# Designing a minibinder against a DUF3572 protein

A lone arginine stands out in a site otherwise rich in alanine, leucine and glutamate. The site belongs to our target, a DUF3572 domain-containing protein from Hyphomicrobiales, and the sequence here may be just one domain of it. All structures and binding outcomes below come from computed models of the interface, and none is measured.

Target sequence: MADAEETAIAVLVWLAGEPELMGRFLALTGLEASSLREAAKEPGFLAGVLGFLMSHEPTLLDFCASTGTKPETISWAFHALGGASEA

Starting binder, 94 residues: MTKRKLLNYLVDAIIILDYARQGIKPFKELEKLIKKLIKRHKKDLKAYKASPGKRPYMIRIQKKLLNLMRGILAYSQTGDLSDVRKYKRMPNNN

Structure prediction before any mutation:
């Protein structure tokens, strides 16, 4: 069973193969692709990837159908990575 | 490979794909770059598969990223981004 970080990385790999959706993620987070190296070092980056997926229901459903992942797995991963904590 | 190293490979792939998405024409330096990244990724995947802490889910993720990189290589040779989507959809061959 994938842990929360693995789940988030799987989402990001999937997004990378979807140029339109990847562009939307970057736009909504205010990132350029060239800034991703620095952004990926931040503690909340992976939670942000999951948050993006959760905030766009068509994208969430498409990912889940494509990978055999349940939407509640995405919610759990988001929560585990910082959706519930902390400061 | 570690989750952090995998993420680094993924970021490199995304940066290249962003150029492709904007319609920037591929050039020979792109092909050389992606071939180098593929070689490195394959080496790291092989080492990961041999490690005692390997996880099947992580092997699948690394293989998916490798397939995506192969799609970028095809794009670098053909100029057609649709090859990237083809590799994303296909199951891993290895």
């Amino acid at each position: 069973m994938a842990d929360a970080e693995e789940t988030a990385i799987a989402v990001l790999v999937w997004l990378a193969g979807e140029p339109e959706l990847m562009g939307r993620f970057l736009a909504l987070t205010g990132l350029e692709a060239s800034s991703l190296r620095e952004a990926a070092k931040e503690p909340g980056f992976l939670a942000g990837v999951l948050g993006f997926l959760m905030s766009h229901e068509p994208t969430l459903l498409d990912f889940c159908a494509s990978t055999g992942t349940k939407p509640e797995t995405i919610s759990w991963a988001f929560h585990a990575l910082g959706g519930a904590s902390e400061a | 490979m570690t989750k952090r190293k995998l993420l680094n490979y993924l970021v490199d792939a995304i940066i290249i794909l962003d150029y492709a998405r904007q319609g920037i024409k591929p050039f020979k330096e792109l092909e050389k770059l992606i071939k180098k990244l593929i070689k490195r990724h394959k080496k790291d995947l092989k080492a990961y598969k041999a490690s005692p802490g390997k996880r099947p889910y992580m092997i699948r993720i690394q293989k998916k990223l490798l397939n995506l990189m192969r799609g970028i290589l095809a794009y670098s040779q053909t100029g057609d981004l649709s090859d990237v989507r083809k590799y994303k959809r296909m199951p891993n061959n290895n």

The binder's helix 1 lies along a nonpolar patch that includes target L12, V13, A16, M22 and L36. Helix 3 and a nearby loop meet the target's N-terminal region, while helix 4 approaches target G17 and E18. Each variant is made from the working design, meaning the best so far, and is compared with it. Edits always name binder residues.

## 1. What do R55P and M58R do together?

Predicted affinity stays about the same. In the binder's loop, R55 forms a salt bridge with target E6 and a hydrogen bond to the backbone of target M1, whereas proline only grazes E6. On helix 3, the new R58 keeps methionine's contact with E6 and adds a salt bridge, so one arginine may stand in for the other. Neither edit is kept.

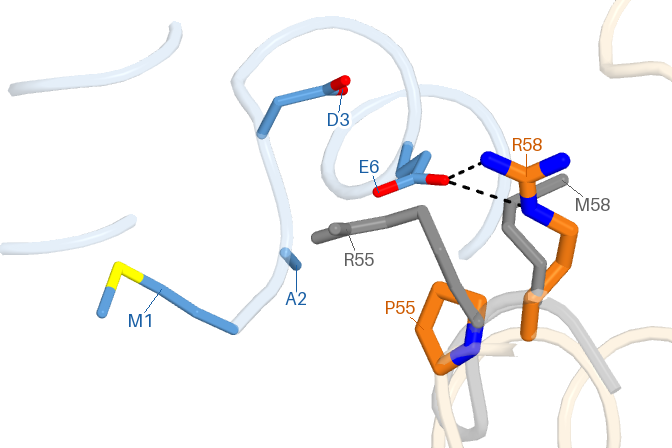
R55P and M58R near target M1, A2, D3 and E6, with old side chains in gray, new ones in orange and target residues in blue. Throughout, dashed lines are the polar contacts of just the one model drawn; the description keeps to bonds found in a majority of the models.

## 2. How does K88R on helix 4 fare?

The modelled interaction is essentially unchanged. Lysine touches target G17 and E18 and forms a salt bridge with the latter. Arginine retains only the bridge, suggesting that either positive side chain can serve. K88 stays.

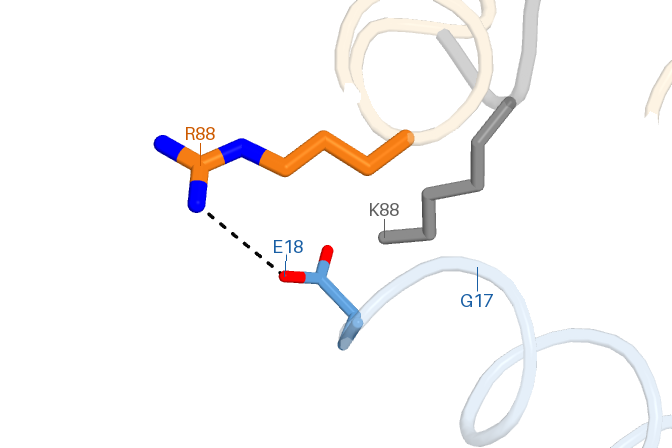
K88R beside target G17 and E18, with the old binder laid onto the new pose.

## 3. What follows from R21H on helix 1?

Predicted affinity holds level. Histidine rests against target P19 as arginine does. Elsewhere, binder K3 and K88 lose some packing at no evident cost. The edit is set aside.

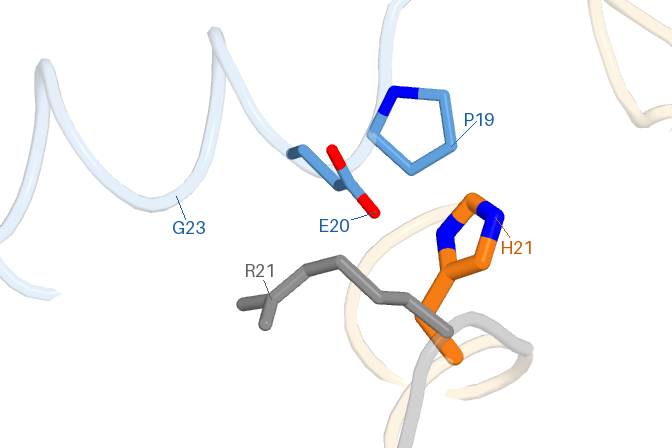
R21H with target P19, E20 and G23.

## 4. What does L10K do on helix 1?

Predicted affinity falls sharply. Leucine sits against target L12 and V13, but the lysine variant cannot be placed reliably on the target. A likely reason is the cost of burying a charge among nonpolar side chains. L10 stays.

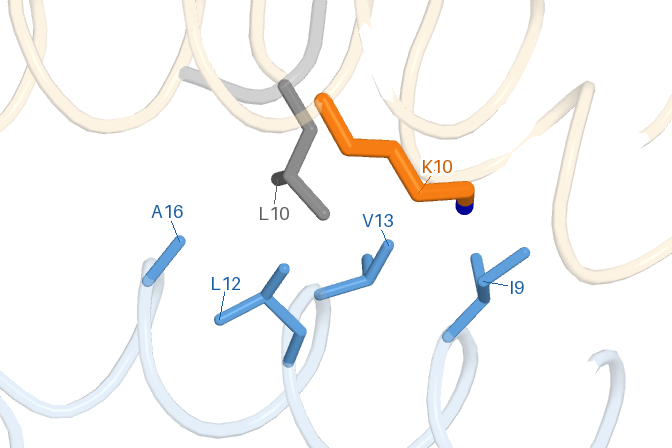
L10K with target I9, L12, V13 and A16.

## 5. How does D83M on helix 4 compare?

Predicted affinity is higher, and D83M enters the working design. Neither aspartate nor methionine makes a consistent target contact here. Elsewhere, target E6 gains contact with binder I61 and loses it with binder K3. These shifts do not explain the gain.

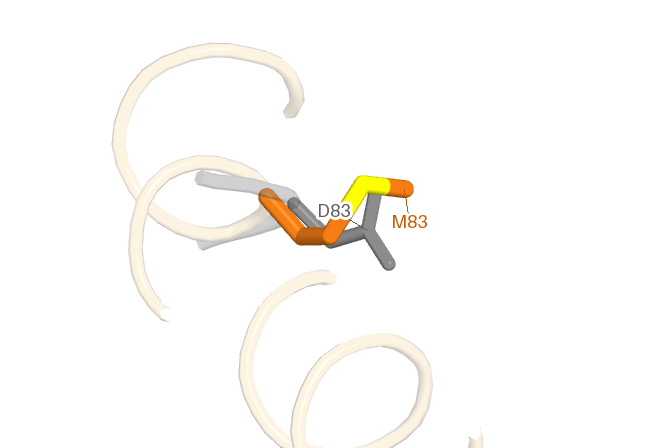
D83M, with no target residue close enough to draw.

## 6. What happens when L17K accompanies K88A?

The modelled interaction gets stronger, and both edits are carried forward. On helix 1, position 17 trades a glancing contact with target A16 for one with M22. On helix 4, the working design's K88 touches target W14 and G17, hydrogen-bonds to the W14 backbone and pairs with E18. Alanine keeps only the G17 contact.

Binder R89 takes over the salt bridge to target E18, which may make the lysine dispensable. Several helix 1 contacts also shift, with binder L7 moving from target I9 to A40. Neither edit can take the credit alone.

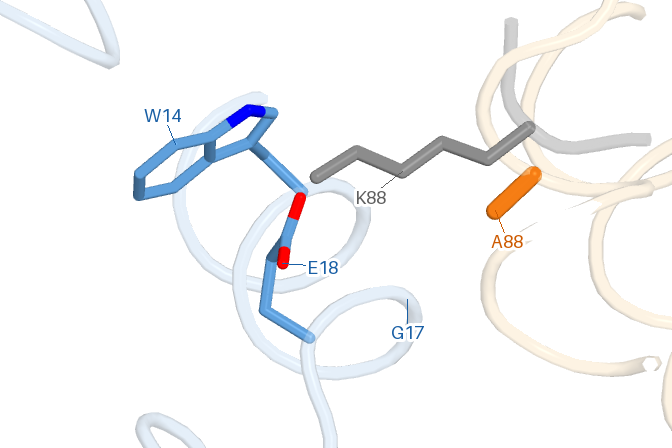
K88A with target W14, G17 and E18.

## 7. What comes of pairing L10A with K17L?

Predicted affinity hardly moves, and these helix 1 edits are not kept. Alanine only just reaches target L12 and V13, where leucine sits closely, and position 17 goes back to brushing target A16 instead of M22. New contacts from binder L65 to target V13 and from binder R21 to target P19 may compensate. A small nonpolar residue seems tolerable at position 10, at least in this pairing.

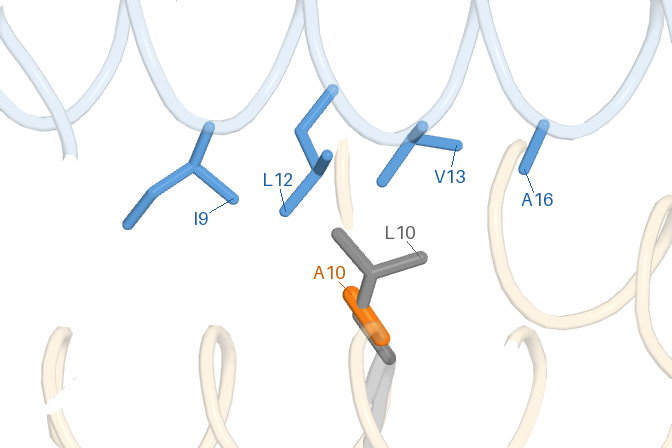
L10A with target I9, L12, V13 and A16.

## 8. What is the effect of D18I on helix 1?

Predicted affinity rises, and D18I joins the working design. Aspartate touches target A33, while isoleucine reaches both A33 and L26. A branched hydrocarbon probably suits these nonpolar neighbours better than a carboxylate, which prefers water.

Binder K17 also gains hydrogen bonds to the backbone of target A16 and E18, and binder Y19 meets target A33. Binder L7 and A88 lose touch with target A40 and G17, respectively.

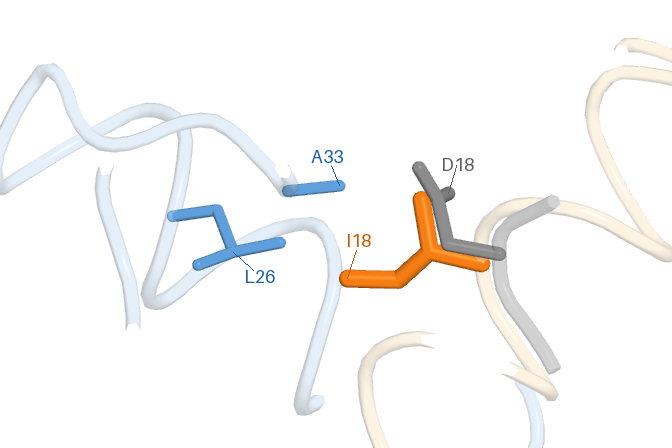
D18I with target L26 and A33.

## 9. Where does R4G leave the design?

The modelled interaction is about as strong as before. Early in helix 1, arginine donates a hydrogen bond to the backbone of target A40, while glycine makes no lasting contact. That bond appears to contribute little. R4 stays.

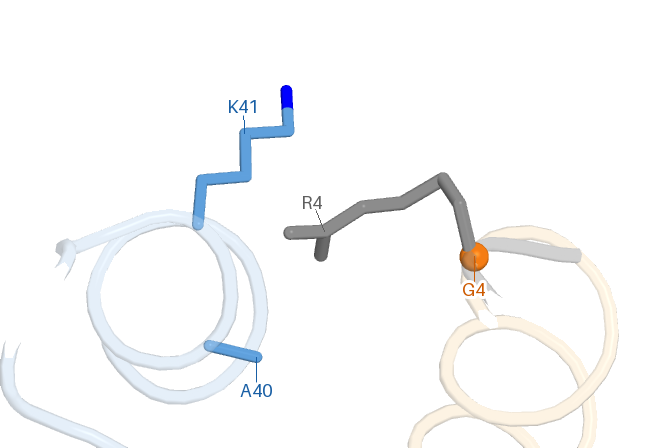
R4G with target A40 and K41.

## 10. How does I14F on helix 1 fare?

Predicted affinity is far lower. Isoleucine nestles among target L12, A16, M22 and L36, and phenylalanine keeps all but L12. That loss alone seems small for so large an effect, but the bulky, rigid ring may fit this hollow poorly. I14 is retained.

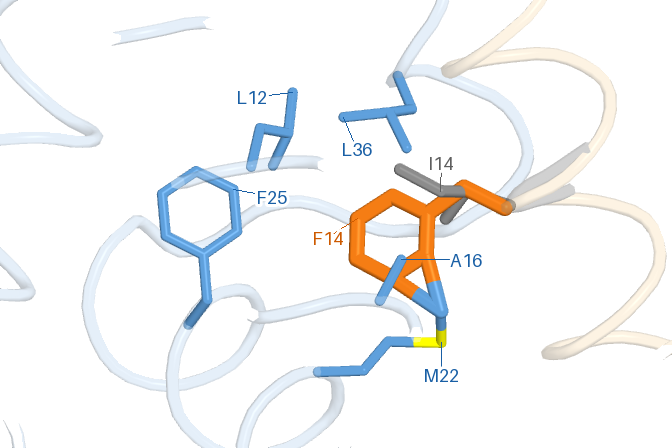
I14F with target L12, A16, M22, F25 and L36.

## 11. What do L10D and I14P do together?

The modelled interaction gets much weaker, and both edits are dropped. The original side chains cover the nonpolar patch around target L12, whereas the variant has no dependable placement. Aspartate would bring a charge into that patch, and proline would interrupt the backbone hydrogen bonding of helix 1. Either or both could be responsible.

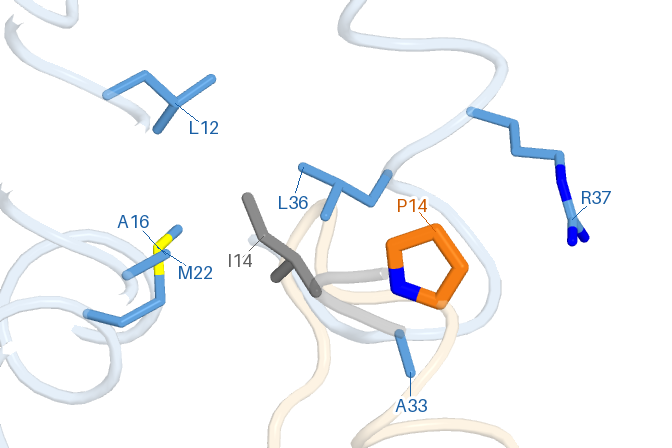
I14P with target L12, A16, M22, A33, L36 and R37, the variant laid onto the earlier design's pose.

## 12. What does K54P do in a binder loop?

Predicted affinity is much the same. Neither lysine nor proline engages the target consistently, and loops often accommodate proline more easily than helices do. The working design keeps K54.

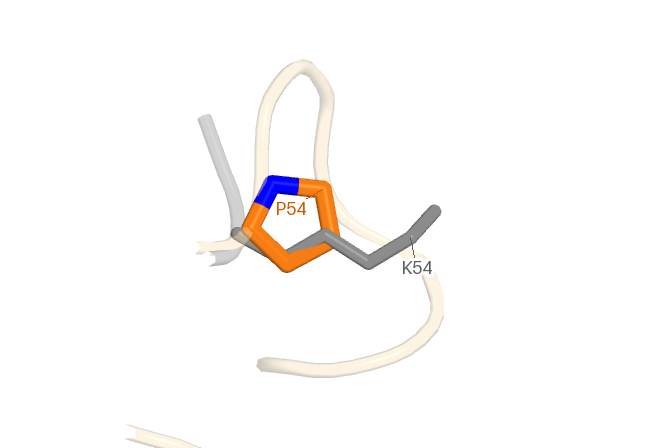
K54P, with no target residue near enough to show.

## 13. How do R4M and V11M act on helix 1?

Together they leave predicted affinity about level. Position 4 exchanges its hydrogen bond to target A40 for contact with K41. Methionine at position 11 keeps valine's partners, target L36 and R37, and extends to L12 and A40. Other contacts come and go, including the loss of binder I18's contact with target L26, so gains and losses may cancel. Neither edit is kept.

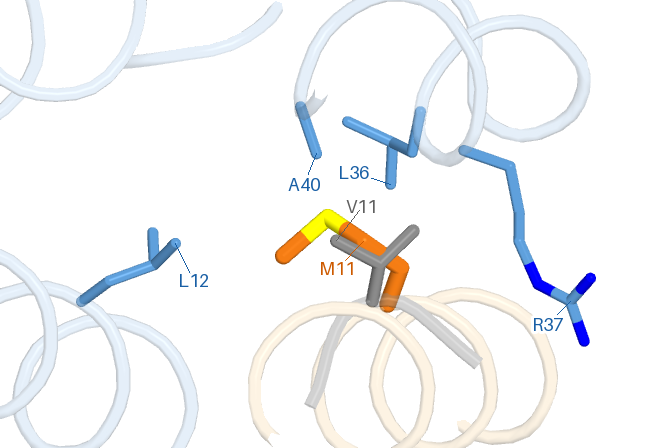
V11M with target L12, L36, R37 and A40.

## 14. What follows from D12L on helix 1?

There is no clear change in predicted affinity. Aspartate forms a salt bridge with target R37, the site's lone arginine. Leucine leans against that residue instead, and binder I15 gains contact with target L36. Packing may make up for the lost charge pair. D12 stays.

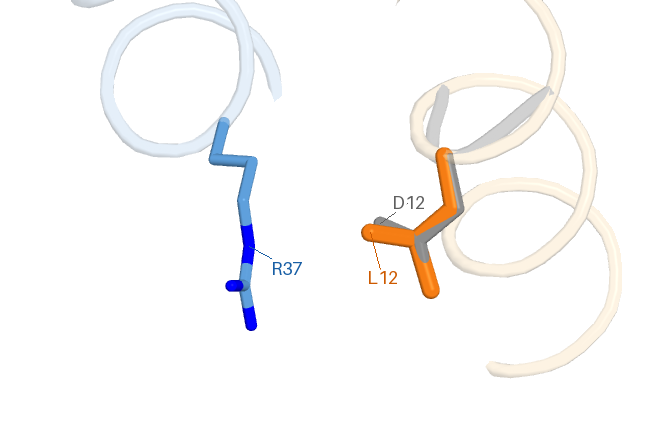
D12L beside target R37.

## 15. How does R21N on helix 1 compare?

The modelled interaction holds steady. In the working design, R21 now hydrogen-bonds to the backbone of target P19 and forms a salt bridge with target E20. Asparagine does neither, and binder K17 loses its backbone bonds too. New packing by binder I15 and L81 may offset this, or these polar links may be worth little. The edit is not adopted.

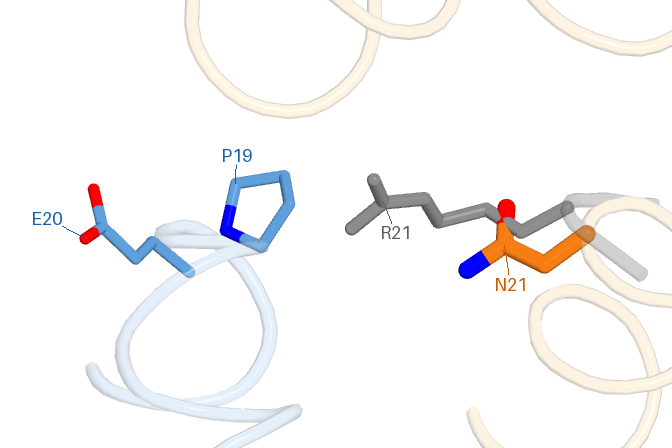
R21N with target P19 and E20.

## 16. What is the effect of L10M on helix 1?

Predicted affinity falls, so L10 remains. Methionine touches target L12 and V13 just as leucine does, and the contacts alone do not explain the difference. Its longer, more flexible chain may be harder to settle into this space.

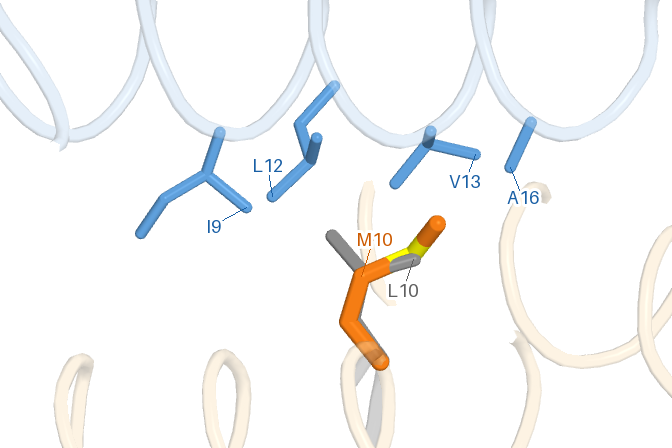
L10M with target I9, L12, V13 and A16.

## 17. What does R85H do on helix 4?

Predicted affinity is essentially unaltered. Arginine skims target G17, E18 and P19, while histidine makes a hydrogen bond to the G17 backbone. Such a bond may merely replace one to water. R85 stays.

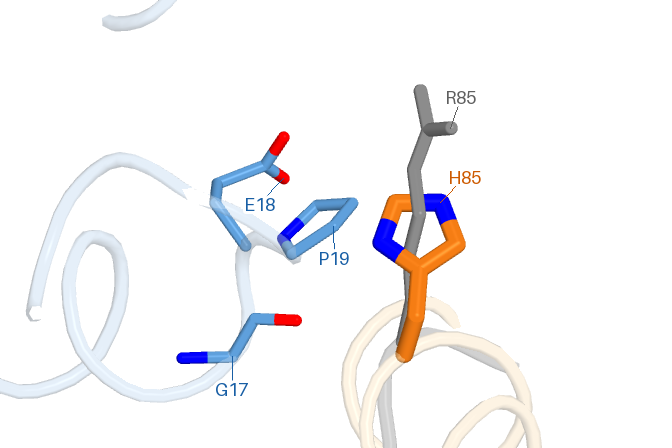
R85H with target G17, E18 and P19.

## 18. How does Q22K on helix 1 fare?

The modelled interaction stays about the same. Neither glutamine nor lysine holds a contact with the target, so the added charge apparently finds no partner there. The edit is left out.

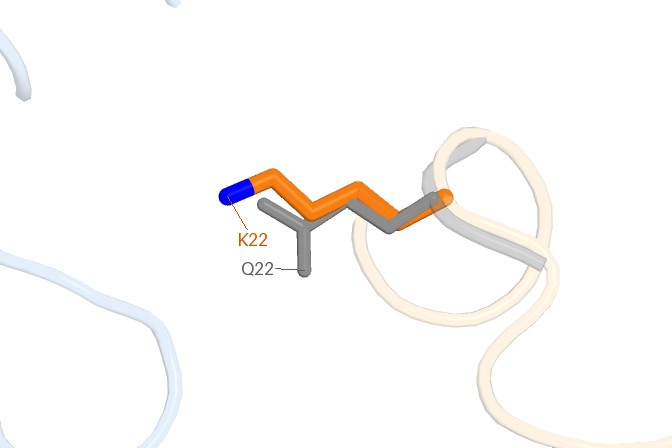
Q22K, with no target residue close enough to draw.

## What does this target want from a binder?

The best design overall is variant 8, which carries L17K, D18I, D83M and K88A. Its predicted affinity is far higher than that of the start, and its interface is modelled with confidence.

Final binder: MTKRKLLNYLVDAIIIKIYARQGIKPFKELEKLIKKLIKRHKKDLKAYKASPGKRPYMIRIQKKLLNLMRGILAYSQTGDLSMVRKYARMPNNN

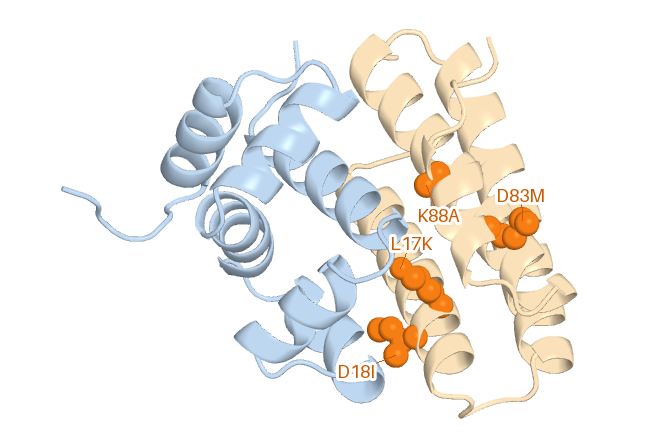
The whole final complex, with the target in pale blue, the binder in pale orange and side chains that differ from the start as orange spheres.

The predictions favor a helix 1 face of branched nonpolar side chains: L10 against target L12 and V13, I14 among target L12, A16, M22 and L36, and I18 against target L26 and A33. Shape seems to matter along with hydrophobicity, since predicted affinity is lower with methionine at position 10 and far lower with phenylalanine at 14. Alanine at 10 is tolerated alongside K17L. The predictions strongly disfavor lysine at 10, as well as aspartate at 10 combined with proline at 14.

Around this core, binder L6, L7, V11, Y57, I61 and L68 add packing, though none is tested on its own. Charged residues line the rim, where binder K3 pairs with target D3 and E5, binder R55 with target E6, binder D12 with target R37, and binder R89 with target E18. The rim positions tested look permissive, as removing polar links at binder positions 4, 12 or 21 leaves predicted affinity about level.

The predictions also favor lysine at 17 together with alanine at 88, and methionine over aspartate at 83, the latter for reasons the contacts do not reveal. Above all, they favor uncharged, well-fitted side chains at binder positions 10, 14 and 18.